A phenylalanine lay in the middle of the site on this target, a putative acyltransferase from Streptococcus. It sat on a strand whose backbone was open to pairing, with a helix and several charged loop residues nearby. Every structure and binding outcome described here was computed, and nothing was measured.

The target sequence: MDEKDLKAVHIFHVNKQEEVDAYARVFVEDGKVVFGRLVTAPSARGKGLGSRLVEEILNLCTEKWPRKIIEIEAQEQVVGLYEKFGFVSQGEPFIFESRPHIKMIYNK

The starting design, a 77-residue minibinder: MAKIIRKKDYLDIEYEDGSKTVLIEDAEVSDEKLGARIYPEGDKLKIRIYNKKTKKAQIVEIDEKTGDVKLYEEEEQ

Predicted starting complex, target first:
């Protein structure tokens, strides 16, 4: 367990059956807010859960660190989701674990 | 519309549909509804979430070398 995990905010979605069906992690690194490690249960896919969790993360980060930019490394297939929230792609796509990713930032 | 409920060691955001988002900053949290513990196991980081109403536990497992994340139910003992 590294120091980032001890300083992170761990975020869980709990459905109305009282089951955890999504998770993400948020921390500050190099003066930027970073969130990632997003996972959803297969049964929760396509129900707007990812959008709800991203919205709550943005609300948290804006309240907790109002002047820091927020950075993510998004899988290419979900770039459109983050663009709807106001994230902008940064730099070139890259391969991480055999999947294309791109850095995205939110600054407002 | 969401309703924010602050607890001593964590935060609940309750939605109108009966679901909620829970935010935890400490490595161990416990109250009358929830137990949560963050701990290393080998090259993995695990977050064990125990629901005291259902008496079931779930694990978020992060492979810190690869960044892979799994969410699964803990087998009962």
């Amino acid at each position: 367990m590294d120091e980032k995990d001890l300083k992170a905010v761990h975020i869980f979605h709990v459905n109305k059956q009282e089951e955890v069906d999504a998770y993400a992690r948020v921390f500050v690194e190099d003066g930027k807010v970073v969130f990632g490690r997003l996972v959803t249960a297969p049964s929760a896919r396509g129900k707007g859960l990812g959008s709800r969790l991203v919205e709550e993360i943005l609300n948290l980060c804006t309240e907790k660190w109002p002047r820091k930019i927020i950075e993510i490394e998004a899988q290419e297939q979900v770039v459109g989701l983050y663009e709807k929230f106001g994230f902008v792609s940064q730099g070139e796509p890259f391969i991480f674990e055999s999947r294309p990713h791109i850095k995205m930032i939110y600054n407002k | 519309m969401a309703k924010i409920i602050r607890k001593k060691d964590y935060l609940d955001i309750e939605y109108e549909d009966g679901s909620k988002t829970v935010l935890i900053e400490d490595a161990e949290v416990s109250d009358e509804k929830l137990g949560a513990r963050i701990y290393p196991e080998g090259d993995k980081l695990k977050i064990r979430i125990y629901n005291k109403k259902t008496k079931k536990a779930q694990i978020v497992e992060i492979d810190e070398k690869t960044g892979d994340v799994k969410l699964y139910e803990e087998e009962e003992q």

That phenylalanine was F12. The binder's third strand ran alongside it, with K20, V22 and I24 making backbone hydrogen bonds to target V14, F12 and H10. Binder I47 and I49 covered the F12 ring, while binder Y15 and L23 reached the target helix carrying R52, E56 and L60. Each variant was compared with the parent sequence, meaning the best design up to that point.

The first variant combined E25D, E64A and L71F, and predicted binding stayed about the same. The shorter D25 lost the salt bridge to target K64, and A64 gave up both a bridge to target R25 and an unfavorable approach to D5. On the binder's eighth strand, F71 reached further, onto target A22 and V39 through A41. Gains and losses may have cancelled, and the edits were not kept.

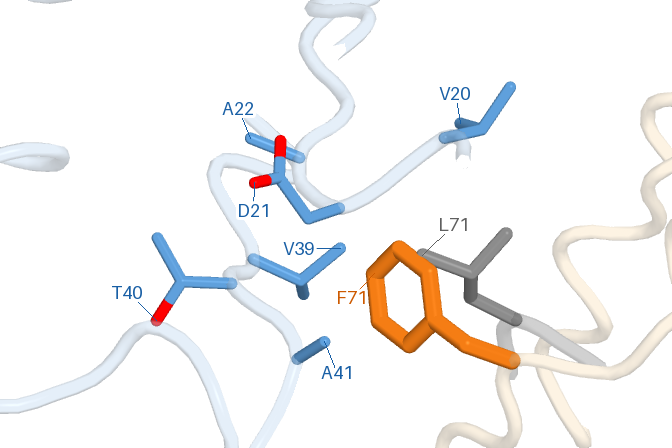
L71F beside target V20, D21, A22 and V39, with the old side chain gray, the new one orange and target residues blue. Only one of the repeated predictions is pictured each time, with dashes for its possible hydrogen bonds; the description keeps to bonds found in a majority of the models.

With S19G, K20P and E25I, the design was predicted to bind more weakly. Binder S19 had hydrogen-bonded to target H13 and R52, and K20 had paired with V14. Glycine has no hydroxyl and proline no backbone NH, which probably loosened the strand pairing. The binder shifted, leaving its I25 paired with target F12, and the parent sequence stayed.

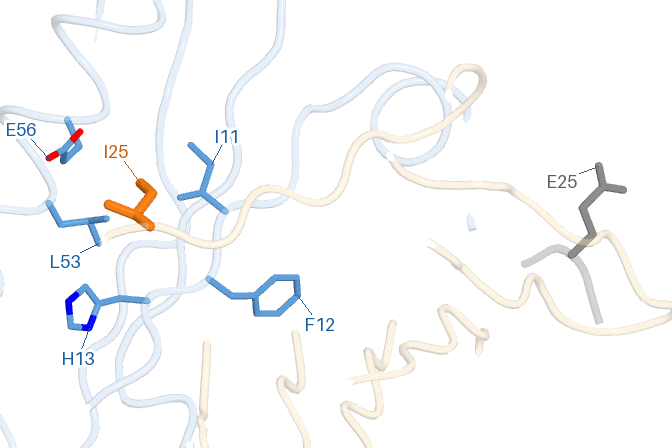
E25I near target I11, F12, H13 and E56, with the old binder laid onto the new pose.

S19R with I47S sent computed binding far down. R19 found no lasting partner to replace the serine's hydrogen bonds. On the sixth strand, the small, polar S47 still met target F12 but no longer Y23, and the binder moved. Either edit could have been responsible, and both were dropped.

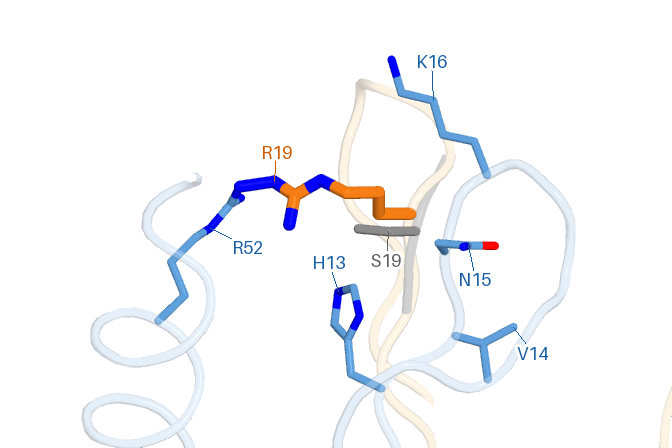
S19R with target H13, N15 and R52.

A variant carrying A2K, K20Y and L23F was predicted to bind more tightly. Binder position 2, previously an idle loop residue, now formed a salt bridge with target E56. Y20 preserved the pairing with target V14, and F23 extended the leucine's contacts with target V9, I11 and L60 to E56 and I57. Charge pairing and fuller packing were both plausible contributors. This became the parent sequence.

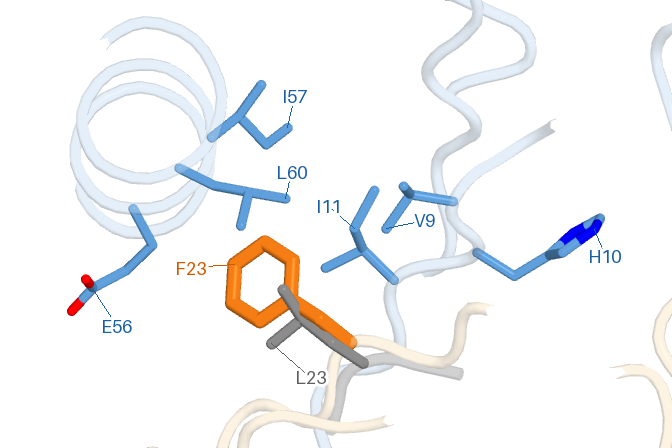
L23F among target V9, I11, E56, I57 and L60.

Next came Y15D and V22I, which made a poorer predicted binder and were discarded. On the second strand, Y15 had rested against target R52 and hydrogen-bonded to E56. Aspartate bridged to R52 but put a negative charge beside E56. Because I22 kept its backbone bond to target F12, position 15 was the likelier cause.

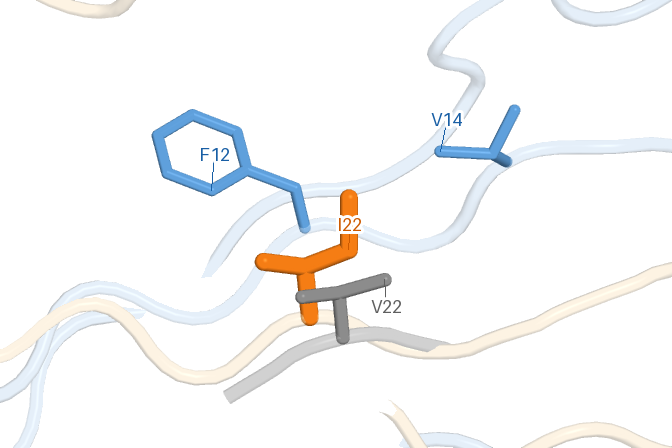
V22I beside target F12 and V14.

F23L and I49V together left predicted binding essentially unchanged, so the parent sequence stood. Leucine held target I11 and L60 but covered less of the helix, while V49 touched target F12 and V20 just as isoleucine had. This suggested that the ring at binder position 23 was not the sole source of the earlier gain.

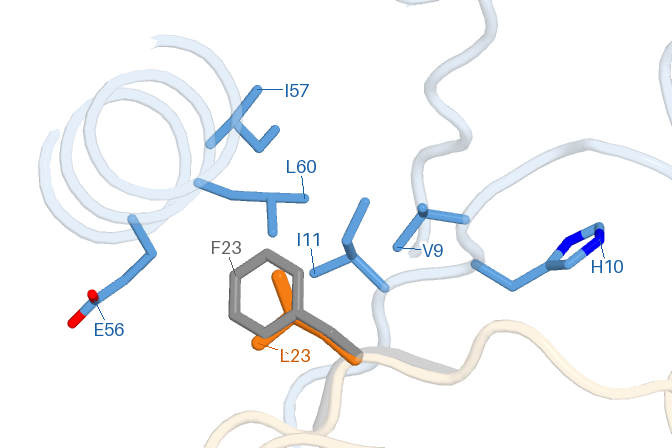
F23L with target V9, I11, I57 and L60.

The combination of Y20R, F23Y and E64R was expected to be a much weaker binder. New salt bridges joined R20 to target E18 and R64 to target D2, although the bridge to target R25 was gone. Binder Y23 lost the phenylalanine's contacts with target E56 and I57. Placing a hydroxyl in that largely nonpolar patch may have been costly, but the edit was not tested alone. None of the three was retained.

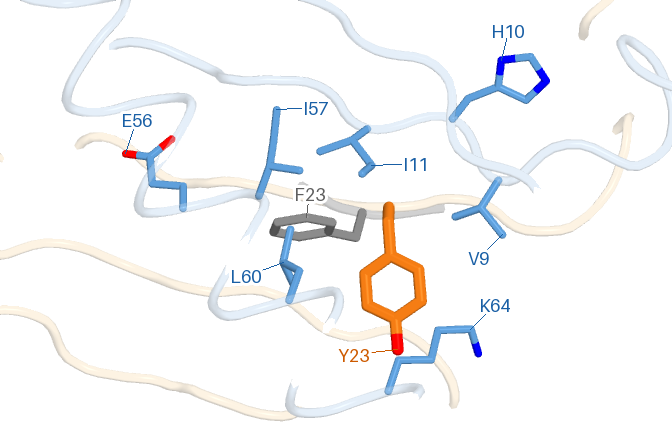
F23Y near target I11, E56, I57, L60 and K64.

When E64R was paired with I47R, predicted binding was far weaker, and the variant was set aside. Neither arginine made a stable contact. The packing of I47 against target F12 and Y23 vanished, as did the hydrogen bonds from binder N51 to target E18. Like serine before it, arginine seemed a poor substitute for a hydrophobic side chain on these rings.

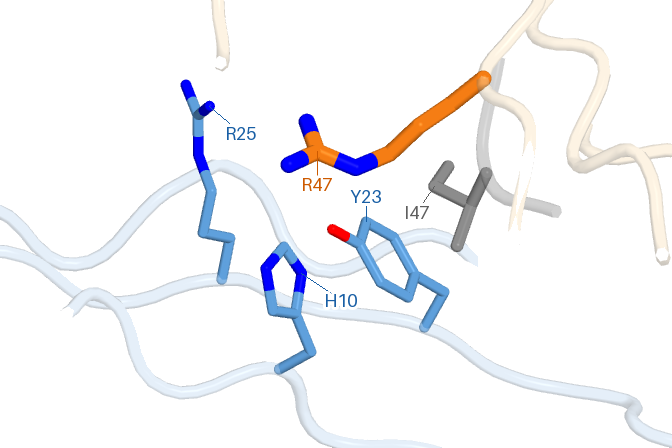
I47R near target H10, Y23 and R25, with the old binder superimposed on the new pose.

V22I with L45Y made no real difference to computed binding. On the sixth strand, L45 had only grazed target H10 and R25, whereas tyrosine lay against D5 and H10 and hydrogen-bonded to R25. Binder I22 again preserved the strand pairing. The added contacts did not explain the flat result, and the parent sequence was kept.

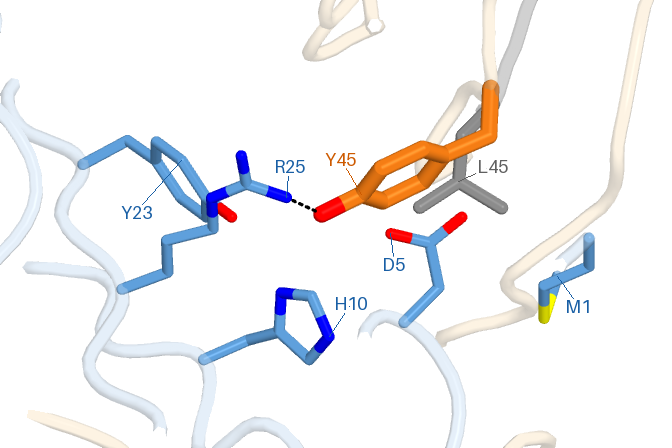
L45Y with target D5, H10 and R25.

F23Y, L45M and L71A produced a much poorer predicted binder and were not carried forward. Tyrosine at binder position 23 again lost target E56 and I57. M45 remained as peripheral as leucine, while A71 lost target D21 and only brushed V20. Suspicion of the tyrosine grew, though thinner packing at position 71 could also have mattered.

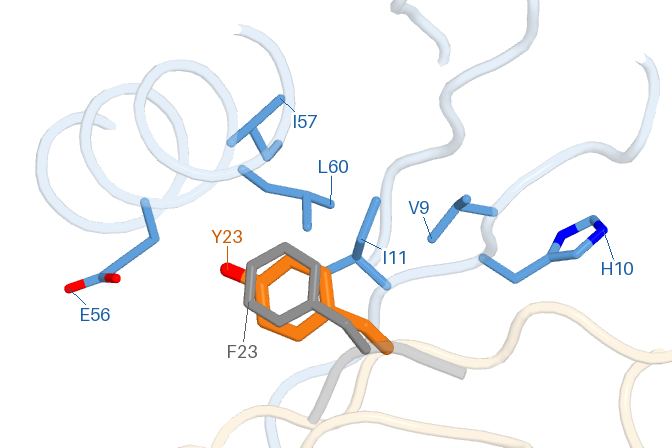
F23Y among target V9, I11, E56, I57 and L60.

The variant with R6H and S19Y was predicted to bind far more weakly. On the first strand, H6 lost the arginine's salt bridge to target E63. Y19 leaned on target H13, L49 and R52 without the serine's hydrogen bonds, and binder I13 and Y15 lost contacts with the helix. The ring may have crowded a spot suited to a small polar residue. The parent sequence remained.

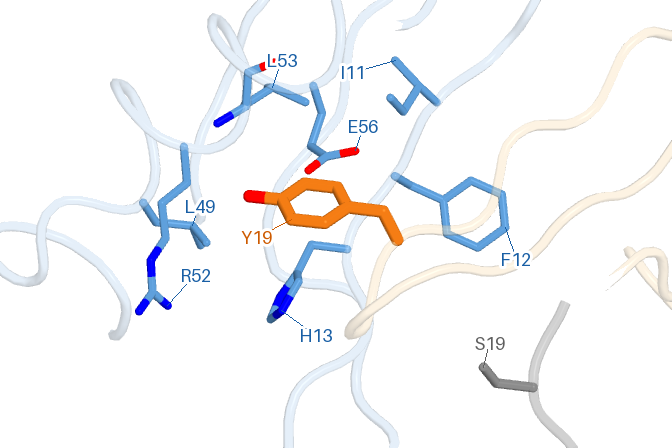
S19Y near target H13, L49 and R52, with the old binder overlaid on the new pose.

After D17L and Q58N, computed binding fell steeply, and both edits were dropped. Binder D17 had sat in a loop at the fringe of target K16 and R52. Q58, on the seventh strand, had touched target V20 and hydrogen-bonded to its backbone. Asparagine might have been too short for that bond, but the variant could not be placed reliably on the target, so its contacts offered no explanation.

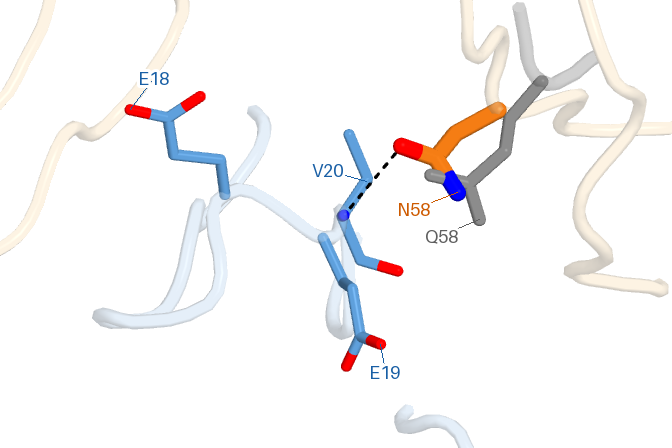
Q58N with target E18, E19 and V20.

Predicted binding was weaker for Y20F with E25K. F20 kept the tyrosine's pairing and packing with target V14. In the loop, K25 lost contact with target V9 and turned the salt bridge to K64 into a meeting of positive charges. Repulsion was the more evident explanation, and neither edit was kept.

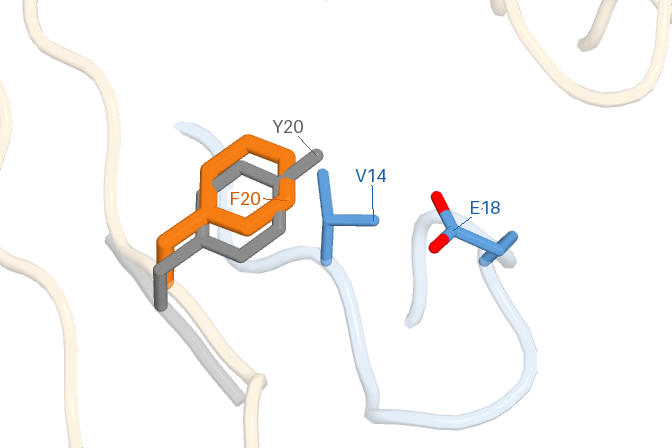
Y20F beside target V14 and E18.

K7R and N51S gave a design expected to be a stronger binder. Binder position 7 had no persistent target contact before or after. On the sixth strand, S51 kept a hydrogen bond to target E18 but lost the asparagine's bond to its backbone, and binder Y20 now touched and hydrogen-bonded to E18. The smaller serine may have let that glutamate settle against the tyrosine, although neither edit was isolated. Both entered the parent sequence.

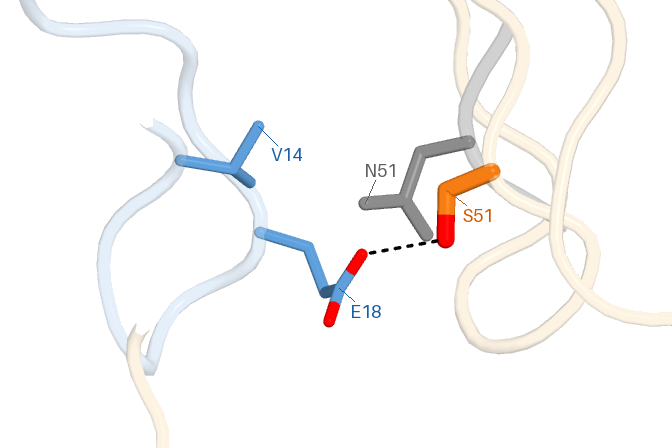
N51S with target V14 and E18.

D26S and L71I left computed binding about level and were not adopted. Binder loop position 26 engaged the target in neither form, while I71 traded target D21, V39 and A41 for V20. The bridge from binder E25 to target K64 also disappeared, suggesting again that it was dispensable.

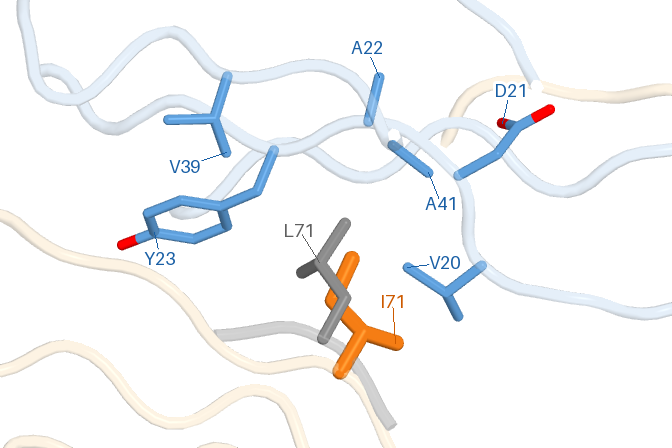
L71I near target V20, D21, V39 and A41.

A variant with D31T, K70I and L71I was predicted to bind about as tightly as the parent sequence, which stayed in place. Binder positions 31 and 70 had no lasting target partners with either residue. I71 again moved to target V20, so this edge of the interface appeared to accept several packing arrangements.

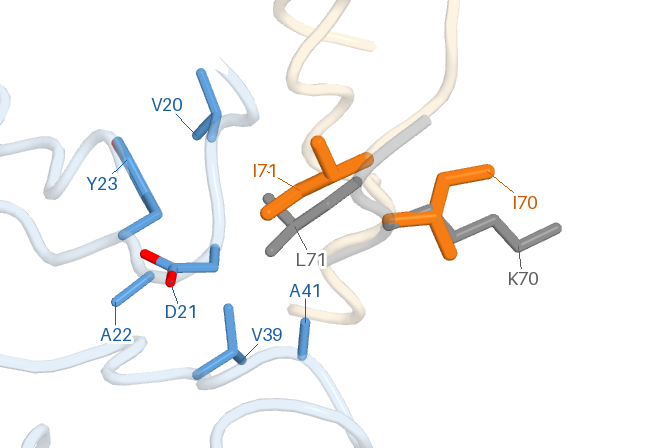
L71I and K70I with target V20, D21, V39 and A41.

The best design overall carried A2K, K7R, K20Y, L23F and N51S. It was predicted to bind far more tightly than the starting design, and its interface was modelled with confidence.

Its sequence: MKKIIRRKDYLDIEYEDGSYTVFIEDAEVSDEKLGARIYPEGDKLKIRIYSKKTKKAQIVEIDEKTGDVKLYEEEEQ

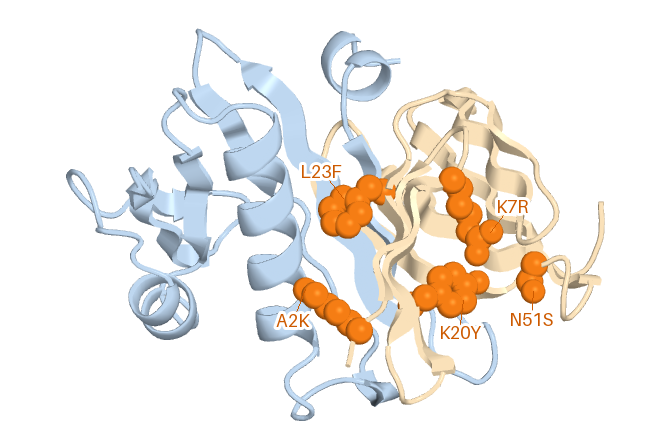
The whole final complex, with the target pale blue, the binder pale orange and side chains that differ from the start as orange spheres.

The predictions favored a binder that paired its backbone at positions 20, 22 and 24 with target V14, F12 and H10, then covered F12 and its neighbors with hydrophobic side chains at 47, 49 and 60. Toward the target helix, they favored phenylalanine or leucine at binder position 23, a small hydrogen-bonding serine at 19, and Y15 and K2 facing target E56. Around target E18 and V20, the preferred binder combination was Y20, S51 and Q58. Binder positions 45 and 71 tolerated other bulky residues without a predicted gain.

Since edits always came in groups, the warnings were inferences too. The predictions disfavored proline in the pairing strand, glycine or large residues at binder position 19, polar or charged residues at 47, tyrosine at 23, and D17L together with Q58N. They also went against an acid at binder position 15 beside target E56, and a base at 25 beside target K64. New salt bridges did not rescue variants that had lost packing against the helix.